# Editing a nanobody against an Oceanobacillus AbrB/MazE/SpoVT family protein

## The starting design

The starting design is a 125-residue nanobody modelled against an AbrB/MazE/SpoVT family DNA-binding domain-containing protein from Oceanobacillus.

Target sequence: MKCETITLPNKRDQLTNTGIICKLNKRMTITIPKKIRKRLSLMAGDEVAISMIAKSNELIIRKVIEDTLDNKMIINEKGAIRIPIELRRFLSLENGDLFLLNLKDHGPFISLKKLSK

Starting nanobody: QVQLVESGGGVVQTGDSLMLSCTVSGHIFSSNYVGWFRQTPRKQREFVAAIKWSDGSTIYGNSVKGRFTVSRDNAKNMVYLRMNSLKPEDTAVYFCAVDENQEDGDDVTLEFAYWGQGTQVTVSS

Structure prediction before any mutation:
Amino acid sequence: MKCETITLPNKRDQLTNTGIICKLNKRMTITIPKKIRKRLSLMAGDEVAISMIAKSNELIIRKVIEDTLDNKMIINEKGAIRIPIELRRFLSLENGDLFLLNLKDHGPFISLKKLSK
Amino acid sequence: QVQLVESGGGVVQTGDSLMLSCTVSGHIFSSNYVGWFRQTPRKQREFVAAIKWSDGSTIYGNSVKGRFTVSRDNAKNMVYLRMNSLKPEDTAVYFCAVDENQEDGDDVTLEFAYWGQGTQVTVSS
């Protein structure tokens, strides 16, 4: 088998700034606004994968379409997603923390970037 | 209706300071945030800073933390952005914005829906 360097197109992650800021509440959940859920076809009861990018203080939320080792969570009836304790500890998340919500332009990916006080 | 007018933009040198002002016409709810975003031709709009109308609590984008300060004057319906240690990458059109949230709550998100026309800040090297 020939070893080839796979050259992906030189594209920057294209983030769509939504102007939306989400809050981590006392139940350690973040609610995704209805307009974002409708755009991404996310319904109550759907399973999402949550991962993190530590260097940018960022949570990545995506709809589960294949097996993954990422933490999987369920969107509740209010559109909220509980953030796993492992990720909360790693990113030092607390009640009241705020996140800038962006959309990645390559699929139904939600980026939540933690904001500073 | 809420209307926003930014002022104070201009051309400055690297390392300079500049203060932007935002005058909000109309009612600002206690639960609202008033914020600053910026836009360059090559990048999507970037969050800069915001302040909660009721208690003055602030949030900052990572690229400006420690250099920029947002503040408000409730009596004058004004919000300010003090920008220190300006760099060429701070060059942008700066927009003031107010979210449309009218209630506090655990499940509330902030959606900035009311925007000013913007003020240009240009930082020369």

Residues are numbered sequentially along each chain, without an antibody numbering scheme. All structures and binding outcomes here are computed, and none is measured in a laboratory.

The nanobody lays CDR3 along the target's G19 to K23 stretch. Binder L110 and F112 form backbone hydrogen bonds with target I21 and G19, respectively, and both rest against I21. Binder D106, D107 and E111 pair with positive target side chains.

The framework also contributes: binder F47 covers target I21, L100 and L115, while binder Y60, N62 and K65 meet the target's C-terminal tail. In CDR2, binder I59 touches target L98.

Each design edits the incumbent, the best design so far, and is compared with it.

## V108P

V108P, in CDR3, is predicted to diminish binding sharply. The valine only grazes target K23, yet with proline the model cannot place the nanobody reliably. Proline restricts the backbone and lacks an amide hydrogen, so it may prevent the loop from lying along the target strand. Valine stays.

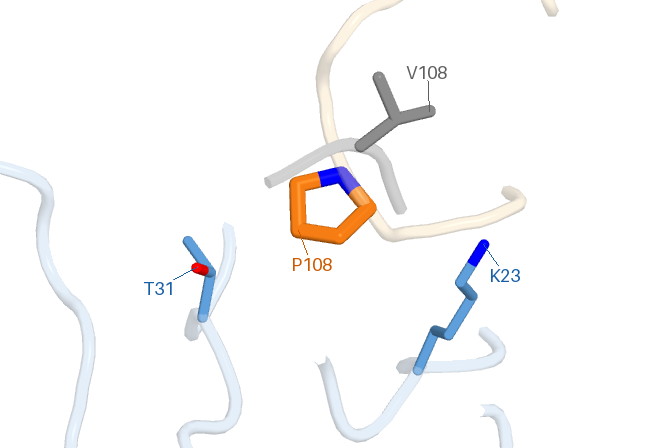
V108P near target K23 and T31, with the old side chain gray, the new one orange and target residues blue. Each close-up shows one of several predicted models, with close polar atoms joined by dashes; the text follows the consensus of the predictions, so the two can differ.

## E111L

The CDR3 edit E111L underperforms in silico by a wide margin. The glutamate lies against target I20 and forms a salt bridge with helical target K35, whereas the leucine design has no dependable pose. Leucine could supply nonpolar contact but cannot pair with lysine, suggesting that the charge matters. E111 is retained.

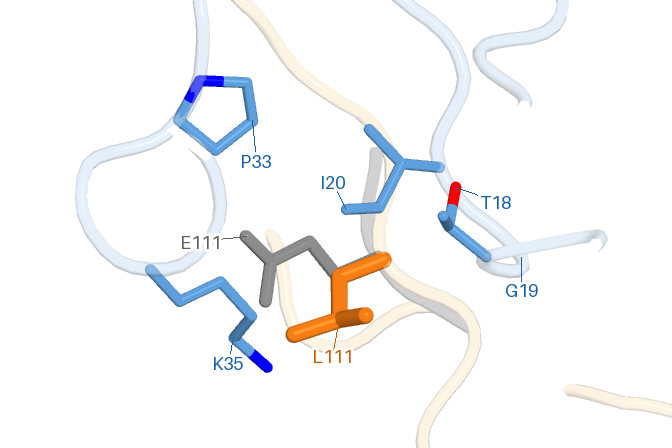
E111L, overlaid on the earlier pose, with target I20, P33 and K35.

## D107L

D107L is inferior by the score. This CDR3 aspartate forms a salt bridge with target R27, and with leucine the placement of the nanobody becomes uncertain. A hydrocarbon side chain is probably a poor match for this polar, positive patch. The starting design remains the incumbent.

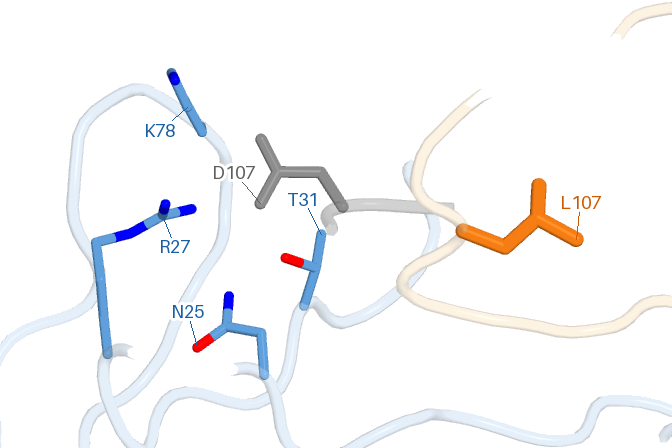
D107L, overlaid on the earlier pose, with target N25, R27, T31 and K78.

## L110I

L110I outperforms the incumbent in silico and is carried forward. Both CDR3 residues touch target I21 and hydrogen-bond to it backbone to backbone, while binder R45 loses its backbone bond to target N17. These contacts do not explain the gain. One possibility is that isoleucine, which branches next to the backbone, favors the extended shape needed for strand pairing.

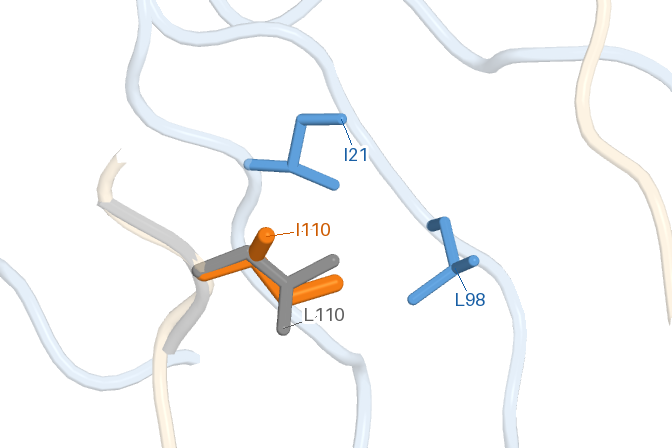
L110I with target I21 and L98, the old binder overlaid on the new pose.

## D107E

D107E is predicted to be harmful. In the new incumbent, the aspartate hydrogen-bonds to target N25 and pairs with target K78. Glutamate keeps the N25 bond but loses the salt bridge, and the pose shifts. The charge is unchanged, so the extra methylene may misplace it in this arrangement. Aspartate stays.

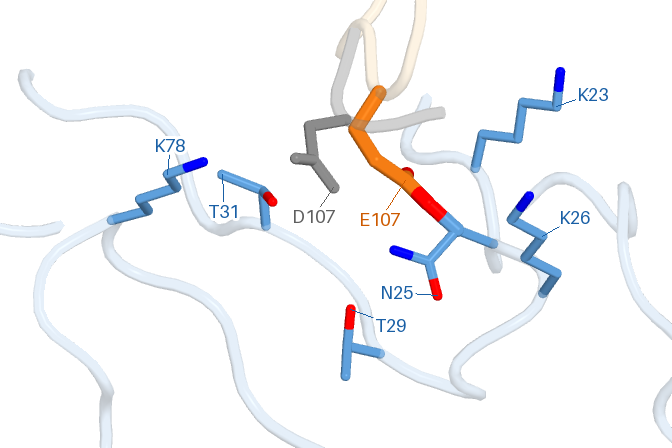
D107E among target K23, N25, K26 and K78.

## D107V

D107V also underperforms in silico. Valine gives up the bonds to target N25 and K78 and merely brushes target K23. Binder V108 gains a backbone bond with K23, and binder Q44 and E111 add contacts, while binder Y60 leaves target K117. The additions apparently cannot make up for the lost polar partners, and the edit is dropped.

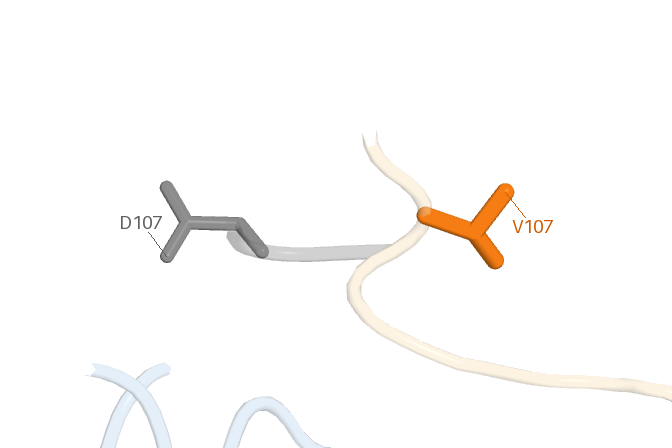
D107V, with the old binder overlaid on the new pose and no target residue close enough to draw.

## D99L

D99L, near the start of CDR3, is predicted to diminish binding. The aspartate has no consistent target contact, and leucine only just reaches target I21. The pose shifts and some contacts appear, but binder F37 and F112 lose their links to target G19, and binder D107 loses target K78. D99, which is kept, may help shape the loop without touching the target.

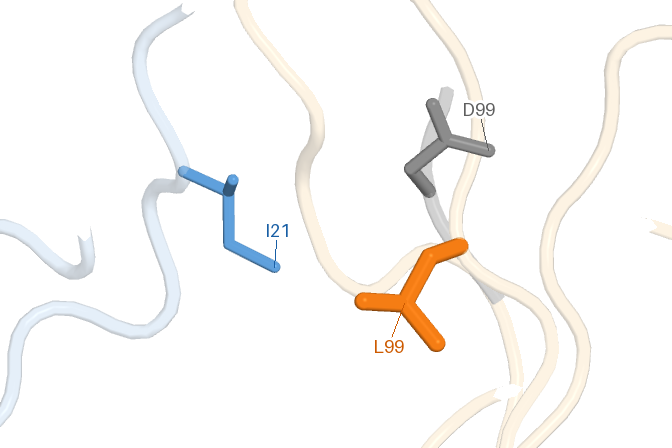
D99L beside target I21.

## D106I

D106I is inferior to the incumbent by the score. The CDR3 aspartate rests against target N25, which isoleucine hardly reaches. Binder Q44 gains contact with target T16, but the links from binder D107 to target K78 and binder Y60 to target K117 disappear. A nonpolar group seems ill suited to this lysine-rich area, and the edit is discarded.

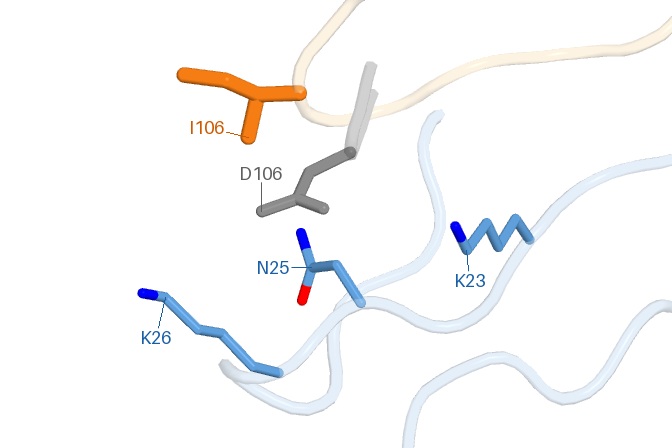
D106I near target K23, N25 and K26.

## F112S

The CDR3 edit F112S is predicted to be very harmful. Phenylalanine presses against target I21 while its backbone bonds to target G19, and the serine design yields no trustworthy pose. Serine still has the backbone groups for that bond, so the missing ring is the likelier cause. F112 stays.

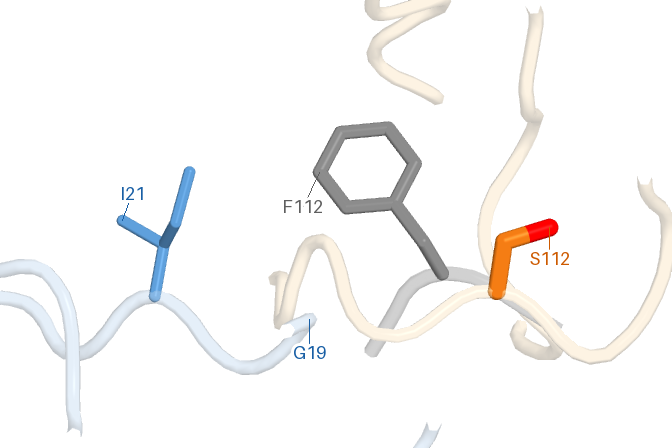
F112S, overlaid on the earlier pose, with target G19 and I21.

## D106A

D106A underperforms in silico, leaving the incumbent unchanged. Alanine trades the aspartate's contact with target N25 for faint contacts with target K23 and N25. Since both small and bulky nonpolar replacements lose ground, the missing carboxylate is a more plausible explanation than crowding.

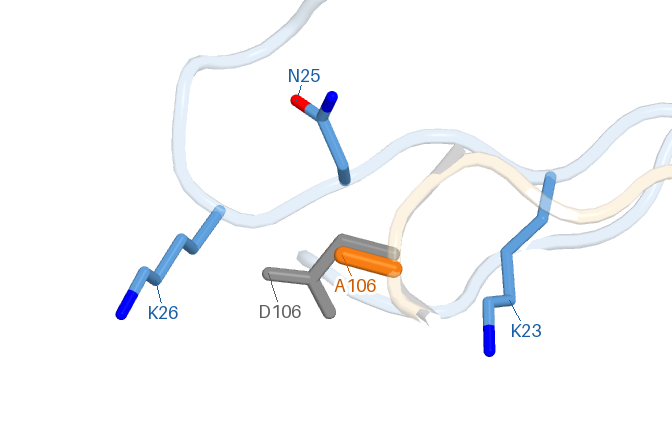
D106A near target K23, N25 and K26.

## G105A

G105A is predicted to diminish binding and is set aside. The CDR3 glycine's backbone hydrogen-bonds to target K23, whereas alanine has no lasting contact. Binder D106 and V108 gain backbone bonds, but binder D107 loses target K78, binder T109 loses target P33 and binder Y60 loses target K117. Glycine may permit a turn that a methyl group disfavors.

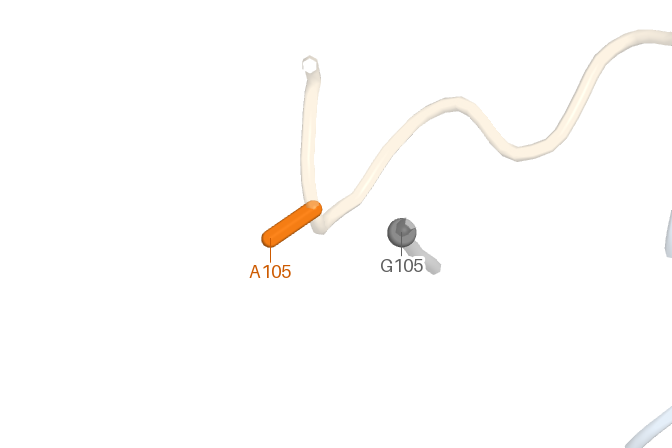
G105A, with no target residue close enough to draw.

## F112L

F112L is far inferior by the score. As with serine, no reliable pose emerges to replace the one in which phenylalanine meets target G19 and I21. Leucine is hydrophobic too, so the position probably needs the size or flat shape of the ring. Phenylalanine is retained.

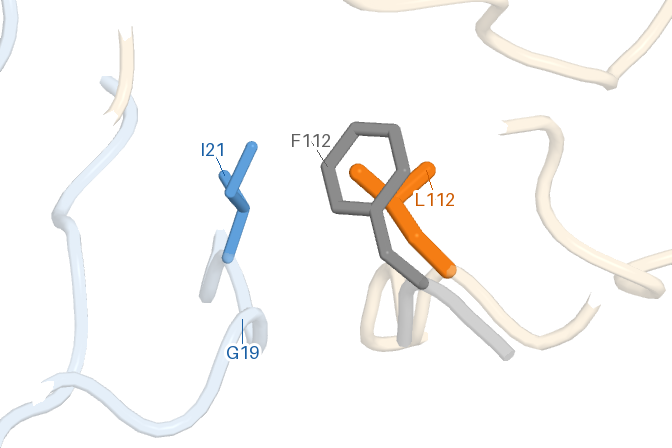
F112L beside target G19 and I21.

## T109Y

T109Y is predicted to boost binding and becomes the incumbent. The CDR3 threonine touches target C22 and P33, and tyrosine extends that contact to target T31. The pose also shifts: binder N62 bonds to the backbone of target K114 and S116, while binder Y60 lets go of the tail. The longer reach may help, though its effect cannot be separated from the rearrangement.

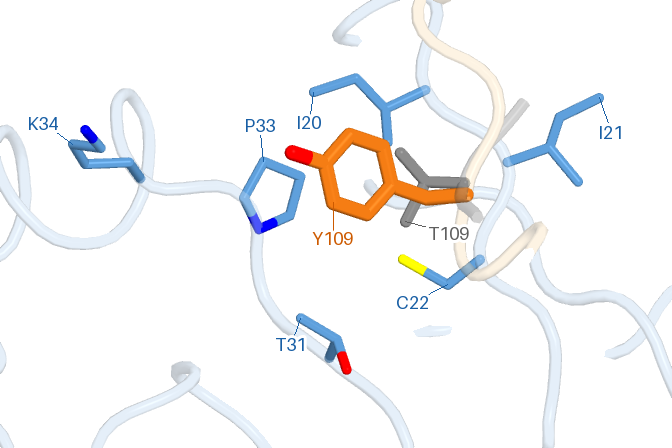
T109Y with target I20, C22, T31 and P33.

## I110L

I110L, which restores the original leucine, underperforms in silico. Both residues again make the same contacts with target I21. The pose moves, with binder Y60 regaining its backbone bond to target S116 and binder N62 losing its bonds to the tail. Isoleucine stays, having now been preferred with either threonine or tyrosine beside it, perhaps for its strand-forming tendency.

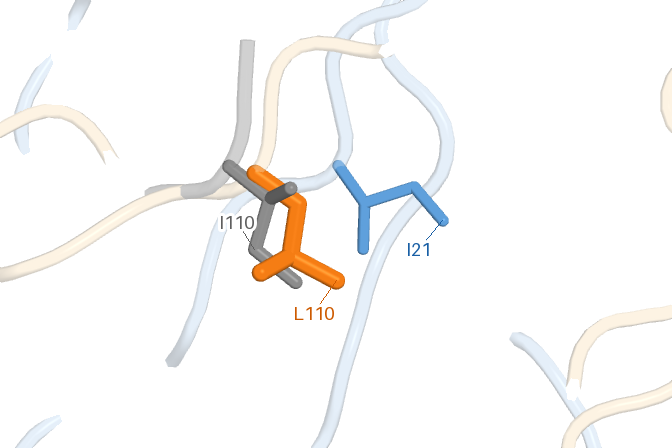
I110L beside target I21.

## D107E with Y109 in place

D107E on this incumbent is predicted to be harmless, scoring about the same, and is not adopted. Aspartate and glutamate each make only glancing contact with target K23. Unlike before, there is no salt bridge to lose, which may explain why length now matters little. An edit's effect can depend on the pose it enters.

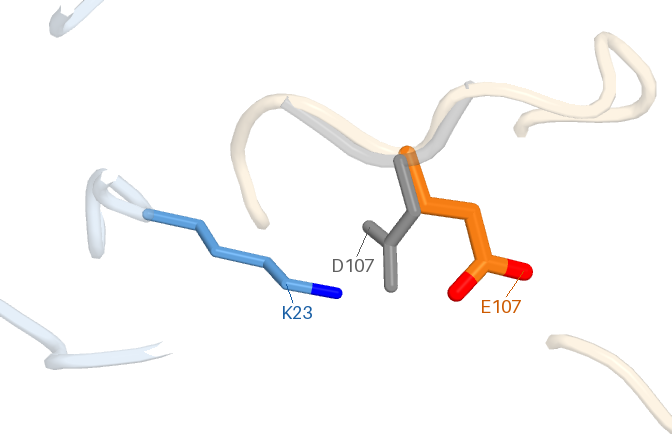
D107E beside target K23.

## I59N

I59N, in CDR2, strongly outperforms the incumbent in silico and is carried forward. Isoleucine touches target L98, while asparagine touches both L98 and L115 in a shifted pose. Binder Y33 also reaches L98, although binder N62 loses its tail bonds and binder K52 approaches the like-charged target K23.

The contacts do not readily explain so large a gain from a polar residue beside two leucines. Its smaller, unbranched base may let the surrounding surface settle more favorably.

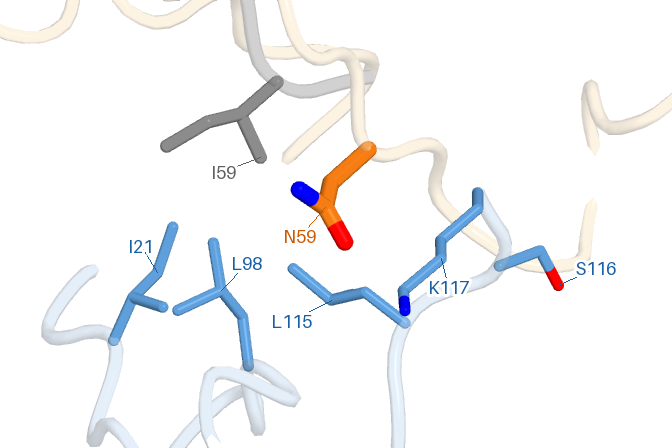
I59N with target I21, L98, L115 and S116.

## Y109N

Y109N is predicted to be harmless, roughly matching the incumbent without replacing it. Tyrosine now lies against target I20, C22 and P33. Asparagine keeps P33 and hydrogen-bonds to the backbone of target T31. Binder G105, D106 and D107 recover earlier contacts, while binder V108 loses its backbone bond to target K23. Polar contacts seem to offset the lost ring, so an aromatic residue is not required in this background.

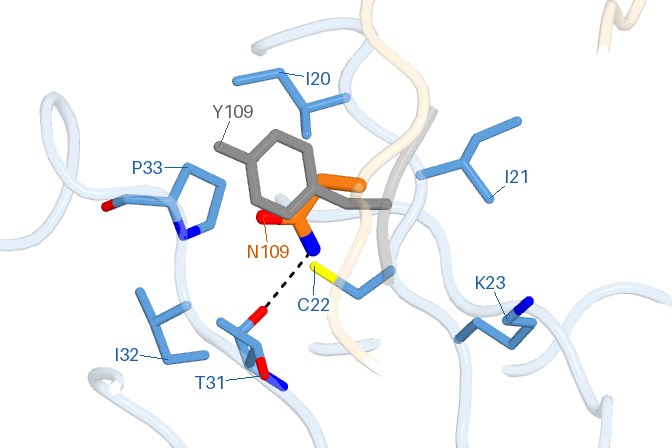
Y109N with target I20, C22, T31 and P33.

## The final design

The best design carries I59N + T109Y + L110I. It is far superior to the start by the score, and its interface is predicted with confidence.

Final nanobody: QVQLVESGGGVVQTGDSLMLSCTVSGHIFSSNYVGWFRQTPRKQREFVAAIKWSDGSTNYGNSVKGRFTVSRDNAKNMVYLRMNSLKPEDTAVYFCAVDENQEDGDDVYIEFAYWGQGTQVTVSS

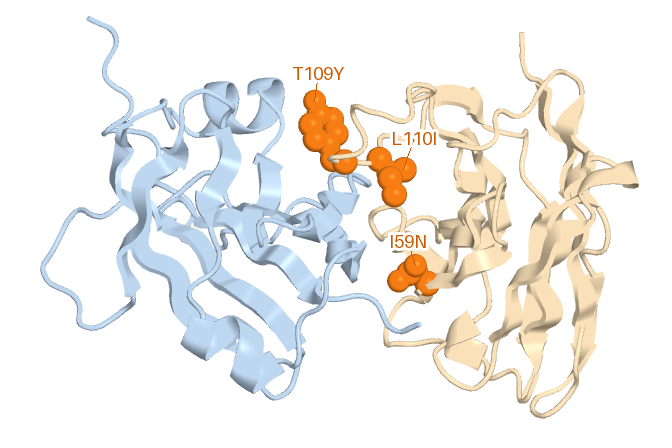
The final complex, with the target pale blue, the binder pale orange and side chains that differ from the start as orange spheres.

## What this target wants from a binder

The predictions favor an extended CDR3 paired with the target's I21 to K23 strand, through the backbones of binder V108 and I110. They prefer isoleucine to leucine at binder position 110 and disfavor proline at 108. Binder F112 should keep its ring against target I21, since both serine and leucine carry large predicted costs. Position 109, beside target P33, is more permissive: tyrosine improves on threonine, and asparagine does about as well as tyrosine in the final background.

Around this core, the predictions favor acidic residues. Binder E111 pairs with target K35, and binder D107 finishes paired with target K23. Nonpolar replacements at binder positions 99, 106, 107 and 111 all lose ground, and glutamate at 107 is at best neutral. Glycine is preferred to alanine at 105.

At the target's L98 and L115 patch, the model strongly favors asparagine over isoleucine at binder position 59, so a hydrophobic surface need not call for a hydrophobic partner at every position. Binder Y33, F47 and Y60 complete the modelled contact with this patch and the tail, though no edit tests their contribution.